Interviewer: What surface does the binder cover? The target is a cyclic nucleotide-binding domain-containing protein from Pseudonocardiales, and the binder is a nanobody.

Target sequence: MSSPPAPGLYCVFRRREVVIPAGDQLPYVDEDWADALVVVASGEVDLCCSRGGSRRFGPGSLLFFVGLGLVALRNPGLGPTVLVAHSRS

Starting nanobody: QVQLVESGGGLVQAGGSLRLSCAASGSTVSLYDMGWYRQAPGKQRELVAVITTSGRTRYADSVEGRSTISSDNAKNTVYLQLSSLKPEDTAVYYCNAFRFPDRDSFSYENYWGQGTQVTVSS

In silico complex, binder last:
């Protein structure tokens, strides 16, 4: 078993994979995505706004969700959508 | 596992009001972001209202000012009050319970009820 690195020499980034099955959607609140930089790793995602409109992003897109008035993340495609979120905590 | 049962739908005249109820079992509603969504035939399921675990609320613009989401933790039930109903509000209304766990993305919980039909006549 290896020891954790000494304090002050350790950069901690959290990486989450969020998979949205084909045709499904996730409710969105800013608190779940605070301080997250999000990459669309595969598939497409619609960012659904409280105003009823949406914008579609594909693989390679780099997104920051907080403050956009989002209410849902929807997978419009026929396969899974994978989002990778990088945050400091 | 969480089960969600919607009730309170039906036929209502335009301009009327309706209160939808979502009774939860298997867990407590206070642990989840609770929401109401709706889907009209041939349309995508859209948000109506959400209430977060901290008690913050958010509404779709289409119902802002004429809808209220609330929770009653003692009854383990979430409500959606709709007023000034329009024919455009005709849809199946679904209750949703969602939480992102603190560990990783593979653990999120996303539960949907079976829906309750709301039909608004002109």
């Amino acid at each position: 078993m290896s020891s954790p690195p000494a304090p002050g020499l350790y950069c901690v980034f959290r990486r989450r994979e969020v998979v949205i099955p084909a045709g499904d959607q996730l409710p969105y609140v800013d608190e779940d995505w605070a301080d997250a930089l999000v990459v669309v790793a595969s598939g497409e995602v619609d960012l659904c706004c409280s105003r009823g409109g949406s914008r579609r992003f594909g693989p390679g897109s780099l997104l920051f969700f907080v403050g956009l008035g989002l209410v849902a993340l929807r997978n419009p495609g026929l396969g899974p959508t994978v989002l990778v979120a990088h945050s400091r905590s | 596992q969480v089960q969600l049962v919607e009730s309170g739908g039906g036929l209502v005249q335009a301009g009327g009001s309706l209160r939808l109820s979502c009774a939860a079992s298997g867990s407590t509603v206070s642990l989840y972001d609770m929401g109401w969504y709706r889907q009209a035939p041939g349309k995508q399921r859209e948000l109506v209202a959400v209430i977060t675990t901290s008690g913050r609320t958010r509404y779709a613009d289409s119902v802002e000012g004429r809808s209220t989401i609330s929770s009653d933790n003692a009854k383990n039930t979430v409500y959606l009050q709709l007023s000034s109903l329009k024919p455009e509000d005709t849809a199946v209304y679904y209750c949703n319970a969602f939480r992102f766990p603190d560990r990783d993305s593979f653990s999120y919980e996303n539960y949907w009820g079976q829906g309750t039909q709301v039909t608004v006549s002109s």

Designer: It covers the target's strands from Arg14 to Pro27, the following loop and helix through Trp33, and patches around Arg51 and Val71. Hydrophobic side chains such as Val18, Leu26 and Pro27 lie among charged ones. Numbering runs sequentially along each chain, without an antibody scheme. All structures and binding effects here are computed, not measured.

Interviewer: Substitutions are in the binder, and the baseline is the best design so far. Does the p.Phe106Gly variant outperform the starting design?

Designer: Yes, by a wide predicted margin, and it becomes the baseline. Phe106 in CDR3 rests against target Glu17, whereas glycine only grazes Arg16, Glu17 and Val18. Binder Phe98 also gains contact with target Leu26. Removing the ring may let the loop settle more comfortably along this strand.

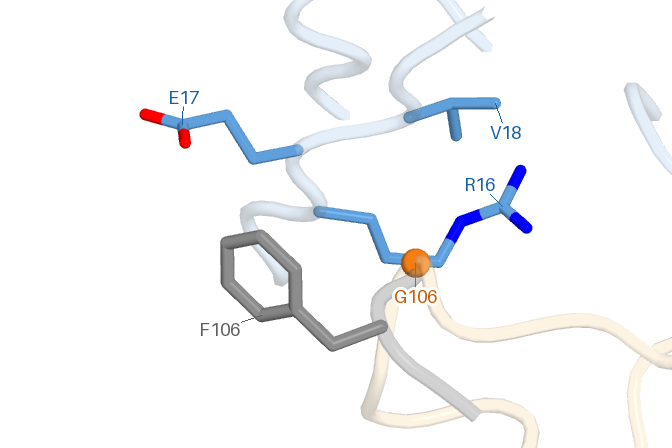
The p.Phe106Gly site near target Arg16, Glu17 and Val18, with the old binder laid onto the new pose, the old side chain gray, the new residue orange and target residues blue. Only one of the repeated predictions is pictured each time, with dashes for its possible hydrogen bonds; the text goes by what most predictions agree on, which may be fewer bonds.

Interviewer: Does p.Tyr108His tend to improve or spoil binding?

Designer: It spoils predicted binding badly. Tyr108 in CDR3 lies against target Val18 and Leu26 and hydrogen-bonds to the Val19 backbone. With histidine, the complex has no reliable placement. The smaller, more polar ring probably covers this hydrophobic patch poorly.

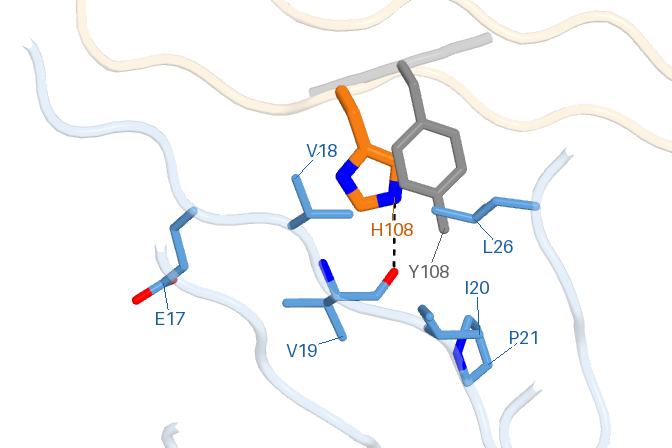
The p.Tyr108His site with target Val18, Val19, Ile20 and Leu26.

Interviewer: In which direction does p.Gly106Ser push binding?

Designer: Downward, in the prediction. Serine replaces glycine's glancing contacts with a hydrogen bond to the target's Glu17 backbone. Binder Phe100 gains contact with target Arg16, but binder Val50 loses target Val29. I infer that glycine's flexibility or small size is worth more than the bond.

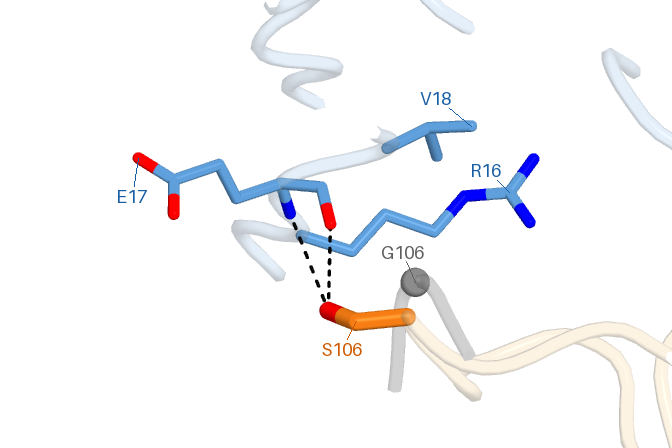
The p.Gly106Ser site with target Arg16, Glu17 and Val18.

Interviewer: Following p.Asp104Asn, how does the binder compare with the baseline?

Designer: It is expected to bind comparably, so aspartate stays. This CDR3 residue's salt bridge to target Arg14 becomes a hydrogen bond, while binder Tyr108 gains target Val19 and binder Val50 loses target Val29. A neutral polar partner seems adequate for that arginine.

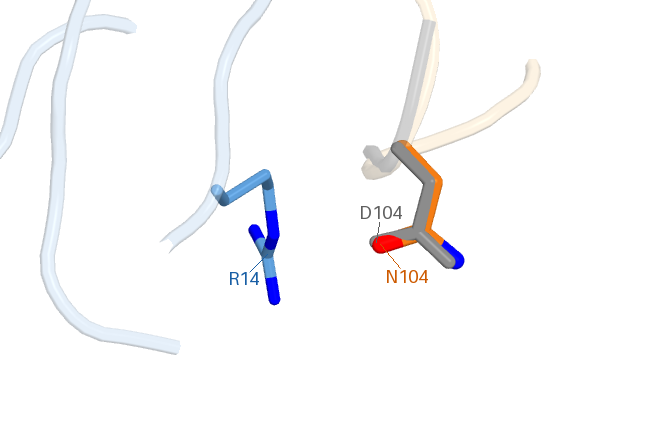
The p.Asp104Asn site with target Arg14.

Interviewer: Is the p.Asp33Thr variant predicted to bind more strongly?

Designer: Yes, and it becomes the baseline. Asp33 in CDR1 puts a negative charge near the target's Asp32. Threonine removes that likely repulsion and sits against target Pro27, which suits its methyl group. The backbone of binder Arg45 also gains a hydrogen bond to target Gln25.

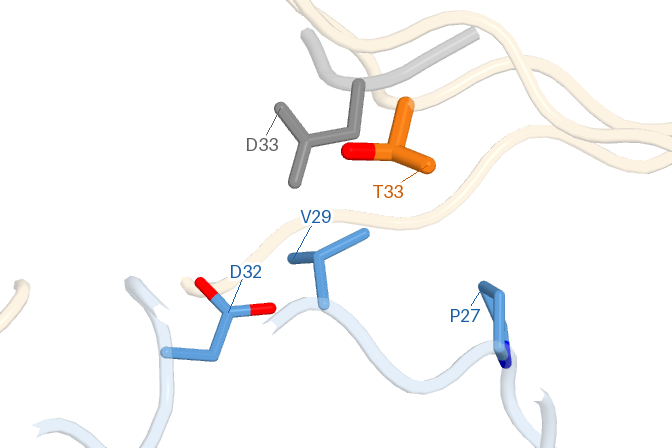
The p.Asp33Thr site with target Pro27, Val29 and Asp32.

Interviewer: With p.Ser105Gln, would you call the result a stronger or weaker binder?

Designer: Neither, as modelled, so serine stays. Both residues merely brush target Arg16 from CDR3, and the longer side chain finds no new partner.

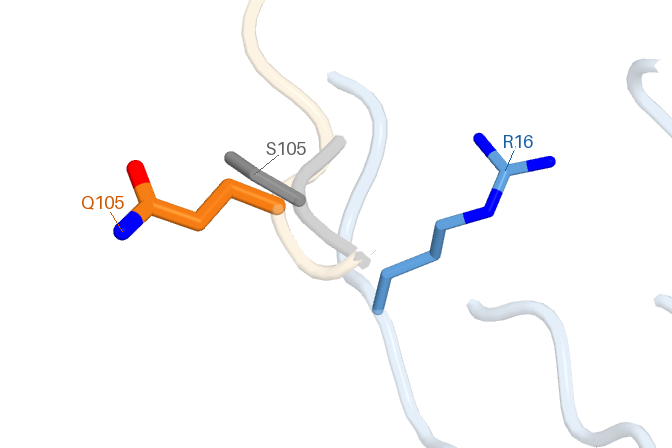
The p.Ser105Gln site with target Arg16.

Interviewer: Does the variant combining p.Tyr59Leu and p.Phe100Ile outperform the baseline?

Designer: No, it is predicted to fall far short. In the baseline, Tyr59 in CDR2 hardly reaches target Ser50, while Phe100 in CDR3 leans on target Val18 and Asp32. The variant has no dependable pose. Losing the broad phenyl ring is the likelier cause, but the substitutions cannot be separated.

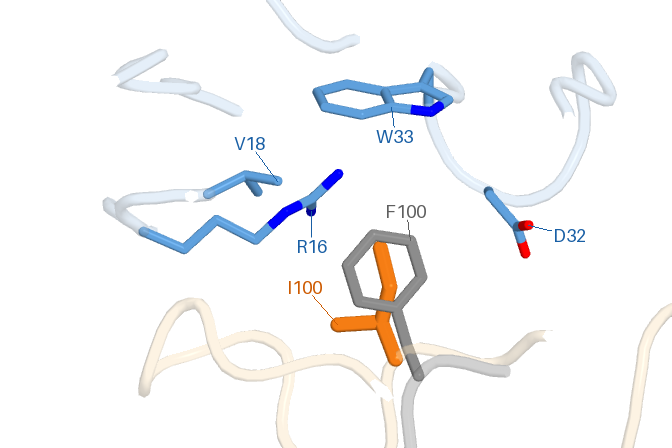
The p.Phe100Ile site with target Arg16, Val18, Asp32 and Trp33.

Interviewer: Does p.Thr52Ser tend to help or harm binding?

Designer: It harms predicted binding. Thr52 in CDR2 nestles against target Val29. Serine gives that up and hydrogen-bonds to target Glu31, as binder Ser54 now does too. Polar bonds that compete with water may be poor compensation for threonine's methyl contact.

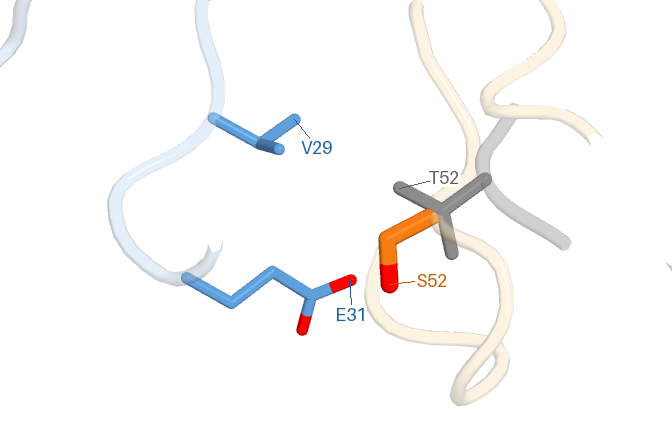
The p.Thr52Ser site with target Val29 and Glu31.

Interviewer: Which way do p.Asp104Ser and p.Gly106Phe together push binding?

Designer: Sharply downward, by the computation. Ser104 loses the salt bridge to target Arg14 and finds no lasting replacement. Phe106 only skims target Arg15 and Glu17, although binder Tyr108 gains target Val19. The result fits the earlier preference for glycine at 106, but the lost bridge may contribute.

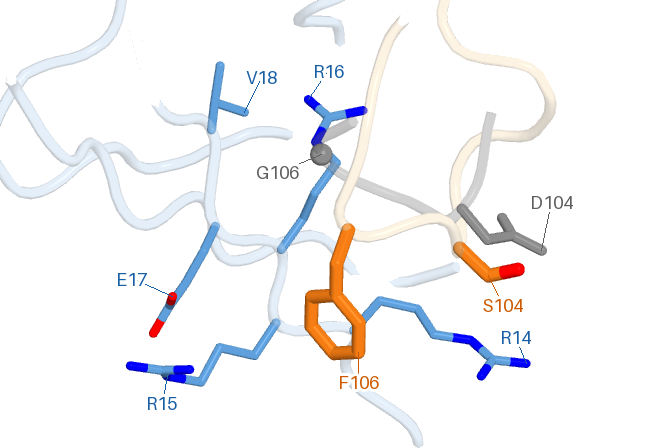
The p.Gly106Phe and p.Asp104Ser sites with target Arg14 through Val18.

Interviewer: After p.Phe98Trp, how does the binder compare with the baseline?

Designer: It is predicted to bind much worse. Like phenylalanine, tryptophan at this CDR3 position covers target Leu26 and Pro27. It adds a hydrogen bond to target Asp32, and binder Asp61 gains a salt bridge to target Arg51. These contacts do not explain the drop, though the larger ring might strain the fit.

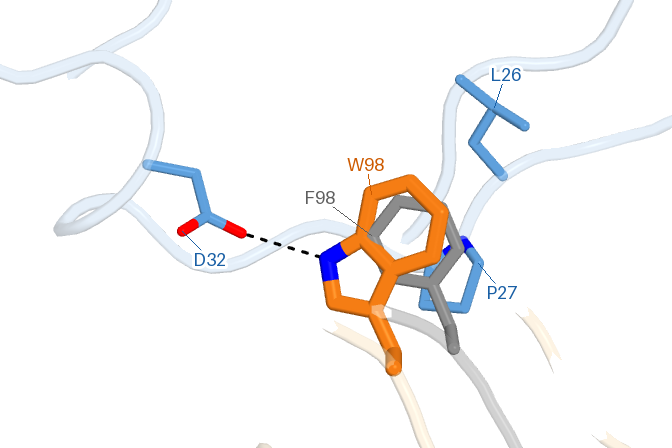
The p.Phe98Trp site with target Leu26, Pro27 and Asp32.

Interviewer: Is the variant with p.Arg58His and p.Tyr108Val expected to bind more strongly?

Designer: No, it appears to bind far more weakly. Baseline Arg58 in CDR2 hydrogen-bonds to the target's Leu70 backbone. Tyr108 now spans target Val18, Ile20 and Leu26 and hydrogen-bonds to Asp24. The variant yields no trustworthy arrangement. Valine lacks tyrosine's reach and hydroxyl, but the shorter residue at 58 could also matter.

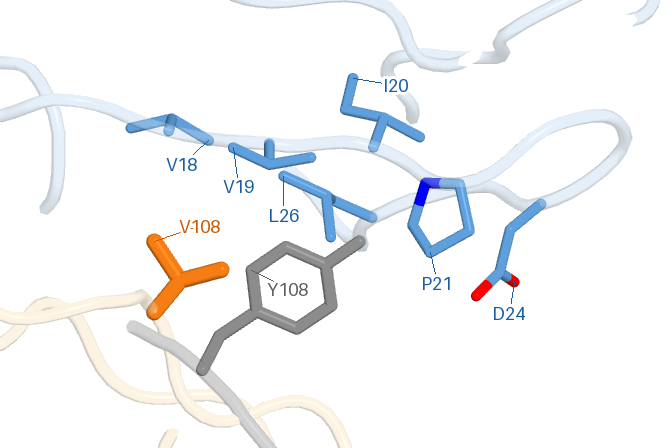
The p.Tyr108Val site with target Val18, Ile20, Asp24 and Leu26.

Interviewer: Would p.Asn96Asp make a stronger or weaker binder?

Designer: Weaker, according to the prediction. Either residue, at the base of CDR3, makes only faint contact with target Pro27, and binder Gln44 loses its hydrogen bond to target Arg74. The local contacts explain little, although a charge beside a nonpolar patch may be costly.

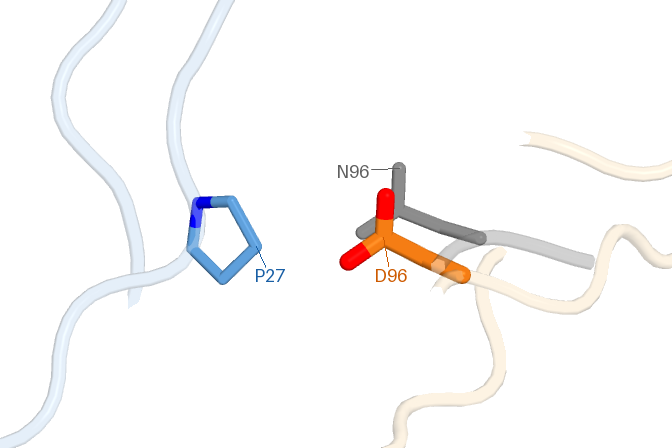
The p.Asn96Asp site with target Pro27.

Interviewer: Does the variant with p.Arg58Lys and p.Arg103Glu outperform the baseline?

Designer: Yes, it is predicted to, and both substitutions enter the baseline. Lys58 keeps the hydrogen bond to the target's Leu70 backbone and adds packing against Val71. In CDR3, Glu103 forms a salt bridge with target Arg14, where Arg103 offers a backbone hydrogen bond. Binder Gln44 loses its bond to target Arg74. Either substitution could account for the gain.

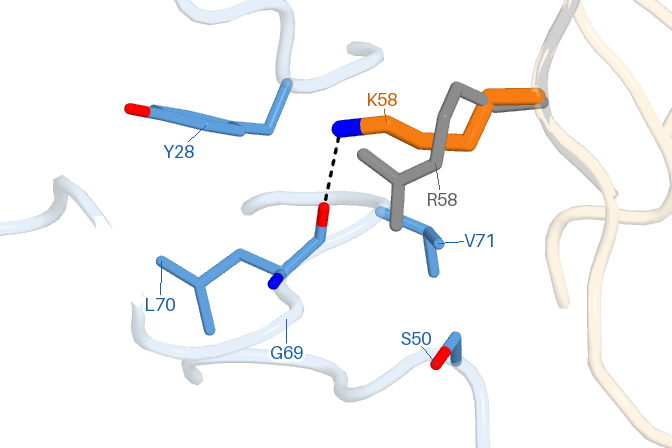
The p.Arg58Lys site with target Leu70 and Val71.

Interviewer: Do p.Thr53Ser and p.Glu103Arg together improve or spoil binding?

Designer: They seem to do neither in the prediction, so the baseline stands. Position 53 in CDR2 has no persistent target contact with either residue. Arg103 trades the salt bridge for a backbone hydrogen bond to target Arg14, despite their like charges. This suggests that Lys58 matters more than Glu103, though the accompanying substitution leaves some doubt.

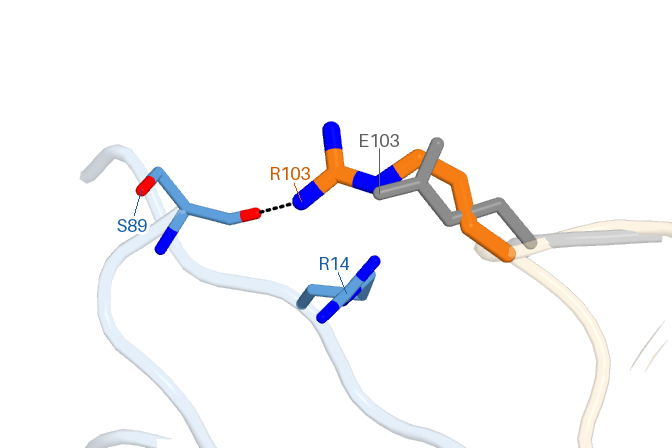
The p.Glu103Arg site with target Arg14 and Ser89.

Interviewer: In which direction do p.Tyr108Arg and p.Asn110Asp push binding?

Designer: Steeply downward, as computed. Baseline Tyr108 covers its hydrophobic patch, while Asn110 in CDR3 hydrogen-bonds to target Asp24 and the Gln25 backbone. The variant cannot be placed with confidence. Arginine would bring charge onto the patch, and aspartate would face the negative Asp24, so either could be responsible.

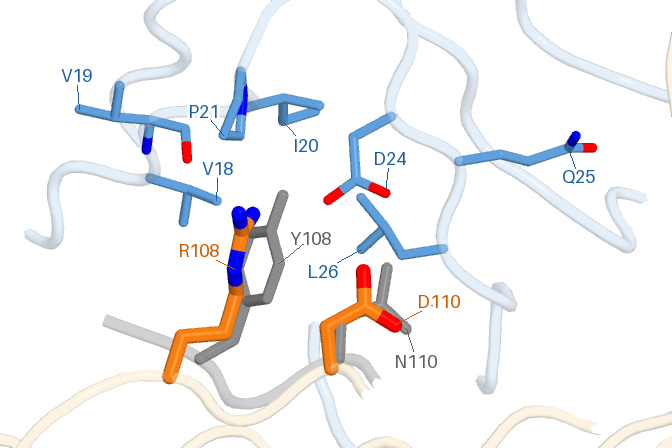
The p.Tyr108Arg and p.Asn110Asp variant laid onto the earlier design's pose, with target Val18, Ile20, Asp24, Gln25 and Leu26.

Interviewer: Following p.Lys58Met and p.Asn110Gln, how does the binder compare?

Designer: It is expected to bind worse than the baseline. Met58 still touches target Val71 but has no amino group to bond with the Leu70 backbone. Gln110 keeps the bonds to target Asp24 and Gln25. Binder Thr33 loses target Pro27, and binder Tyr108 loses target Ile20. The missing bond or a shift caused by the longer glutamine could explain the decline.

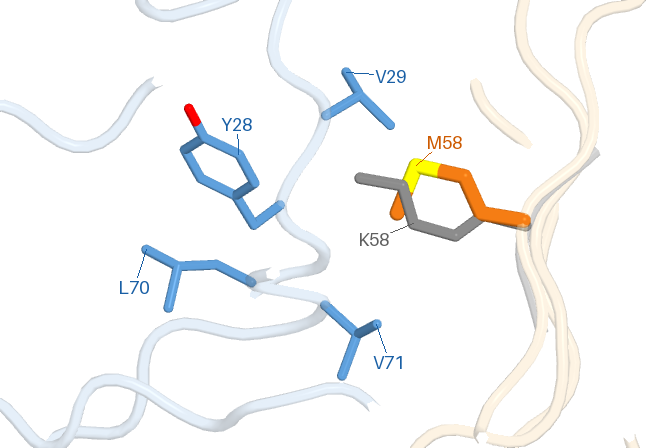
The p.Lys58Met site with target Leu70 and Val71.

Interviewer: Is the variant with p.Thr53Ser and p.Phe100Thr predicted to bind more strongly?

Designer: No, far more weakly. Baseline Thr53 has no stable target contact, whereas Phe100 lies on target Val18 and Asp32. The variant's pose is unresolved. Since Ser53 appears in an earlier variant without evident harm, losing the phenyl ring is the probable cause.

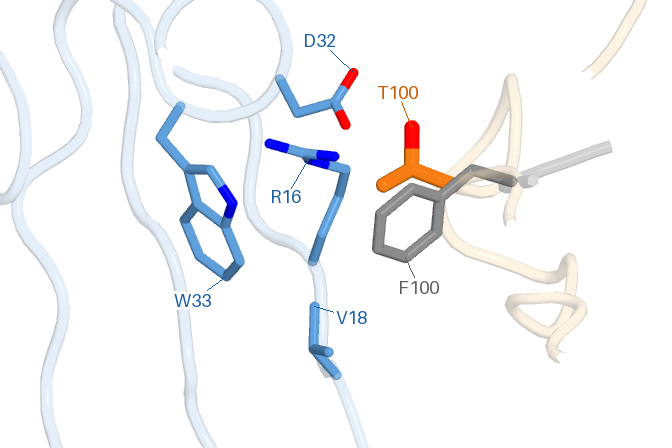
The p.Phe100Thr site with target Arg16, Val18, Asp32 and Trp33.

Interviewer: Which design comes out best overall?

Designer: The one carrying p.Asp33Thr, p.Arg58Lys, p.Arg103Glu and p.Phe106Gly. Its interface is confidently modelled, and its predicted binding is far better than that of the starting design.

Final sequence: QVQLVESGGGLVQAGGSLRLSCAASGSTVSLYTMGWYRQAPGKQRELVAVITTSGRTKYADSVEGRSTISSDNAKNTVYLQLSSLKPEDTAVYYCNAFRFPDEDSGSYENYWGQGTQVTVSS

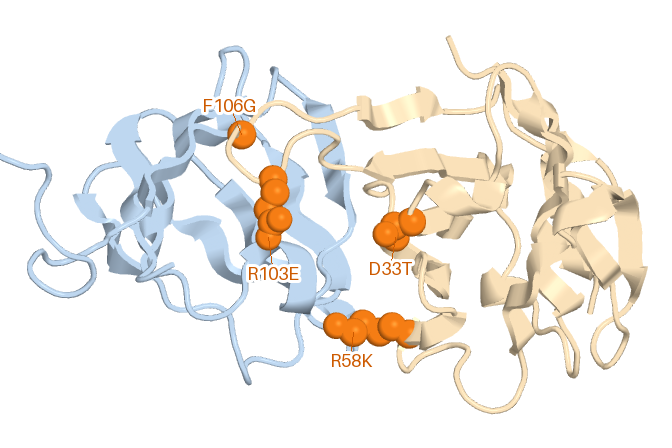
The whole final complex, with the target pale blue, the binder pale orange and side chains that differ from the start as orange spheres.

Interviewer: What does this target want from a binder?

Designer: The predictions favor aromatic side chains in CDR3: Phe98 over target Leu26 and Pro27, Phe100 against target Val18 and Asp32, and Tyr108 across target Val18, Ile20 and Leu26. They also favor glycine at binder position 106, and threonines at 33 and 52 to meet target Pro27 and Val29.

Around that core, binder Lys58 supplies a hydrogen-bond donor for target Leu70 and a nonpolar stem for Val71, while binder Asn110 offers a neutral amide to target Asp24 and Gln25. Binder Arg56 pairs with target Glu31 throughout the comparison of start and finish, but is never varied. The charges at binder positions 103 and 104, facing target Arg14, appear less important.

The predictions argue against aspartate at binder positions 33 and 96, tryptophan at 98, and serine or phenylalanine at 106. They also discourage replacing Tyr108 or Phe100, though the evidence for Phe100 comes only from paired substitutions. On this surface, an extra hydrogen bond does not appear to make up for a poorer fit.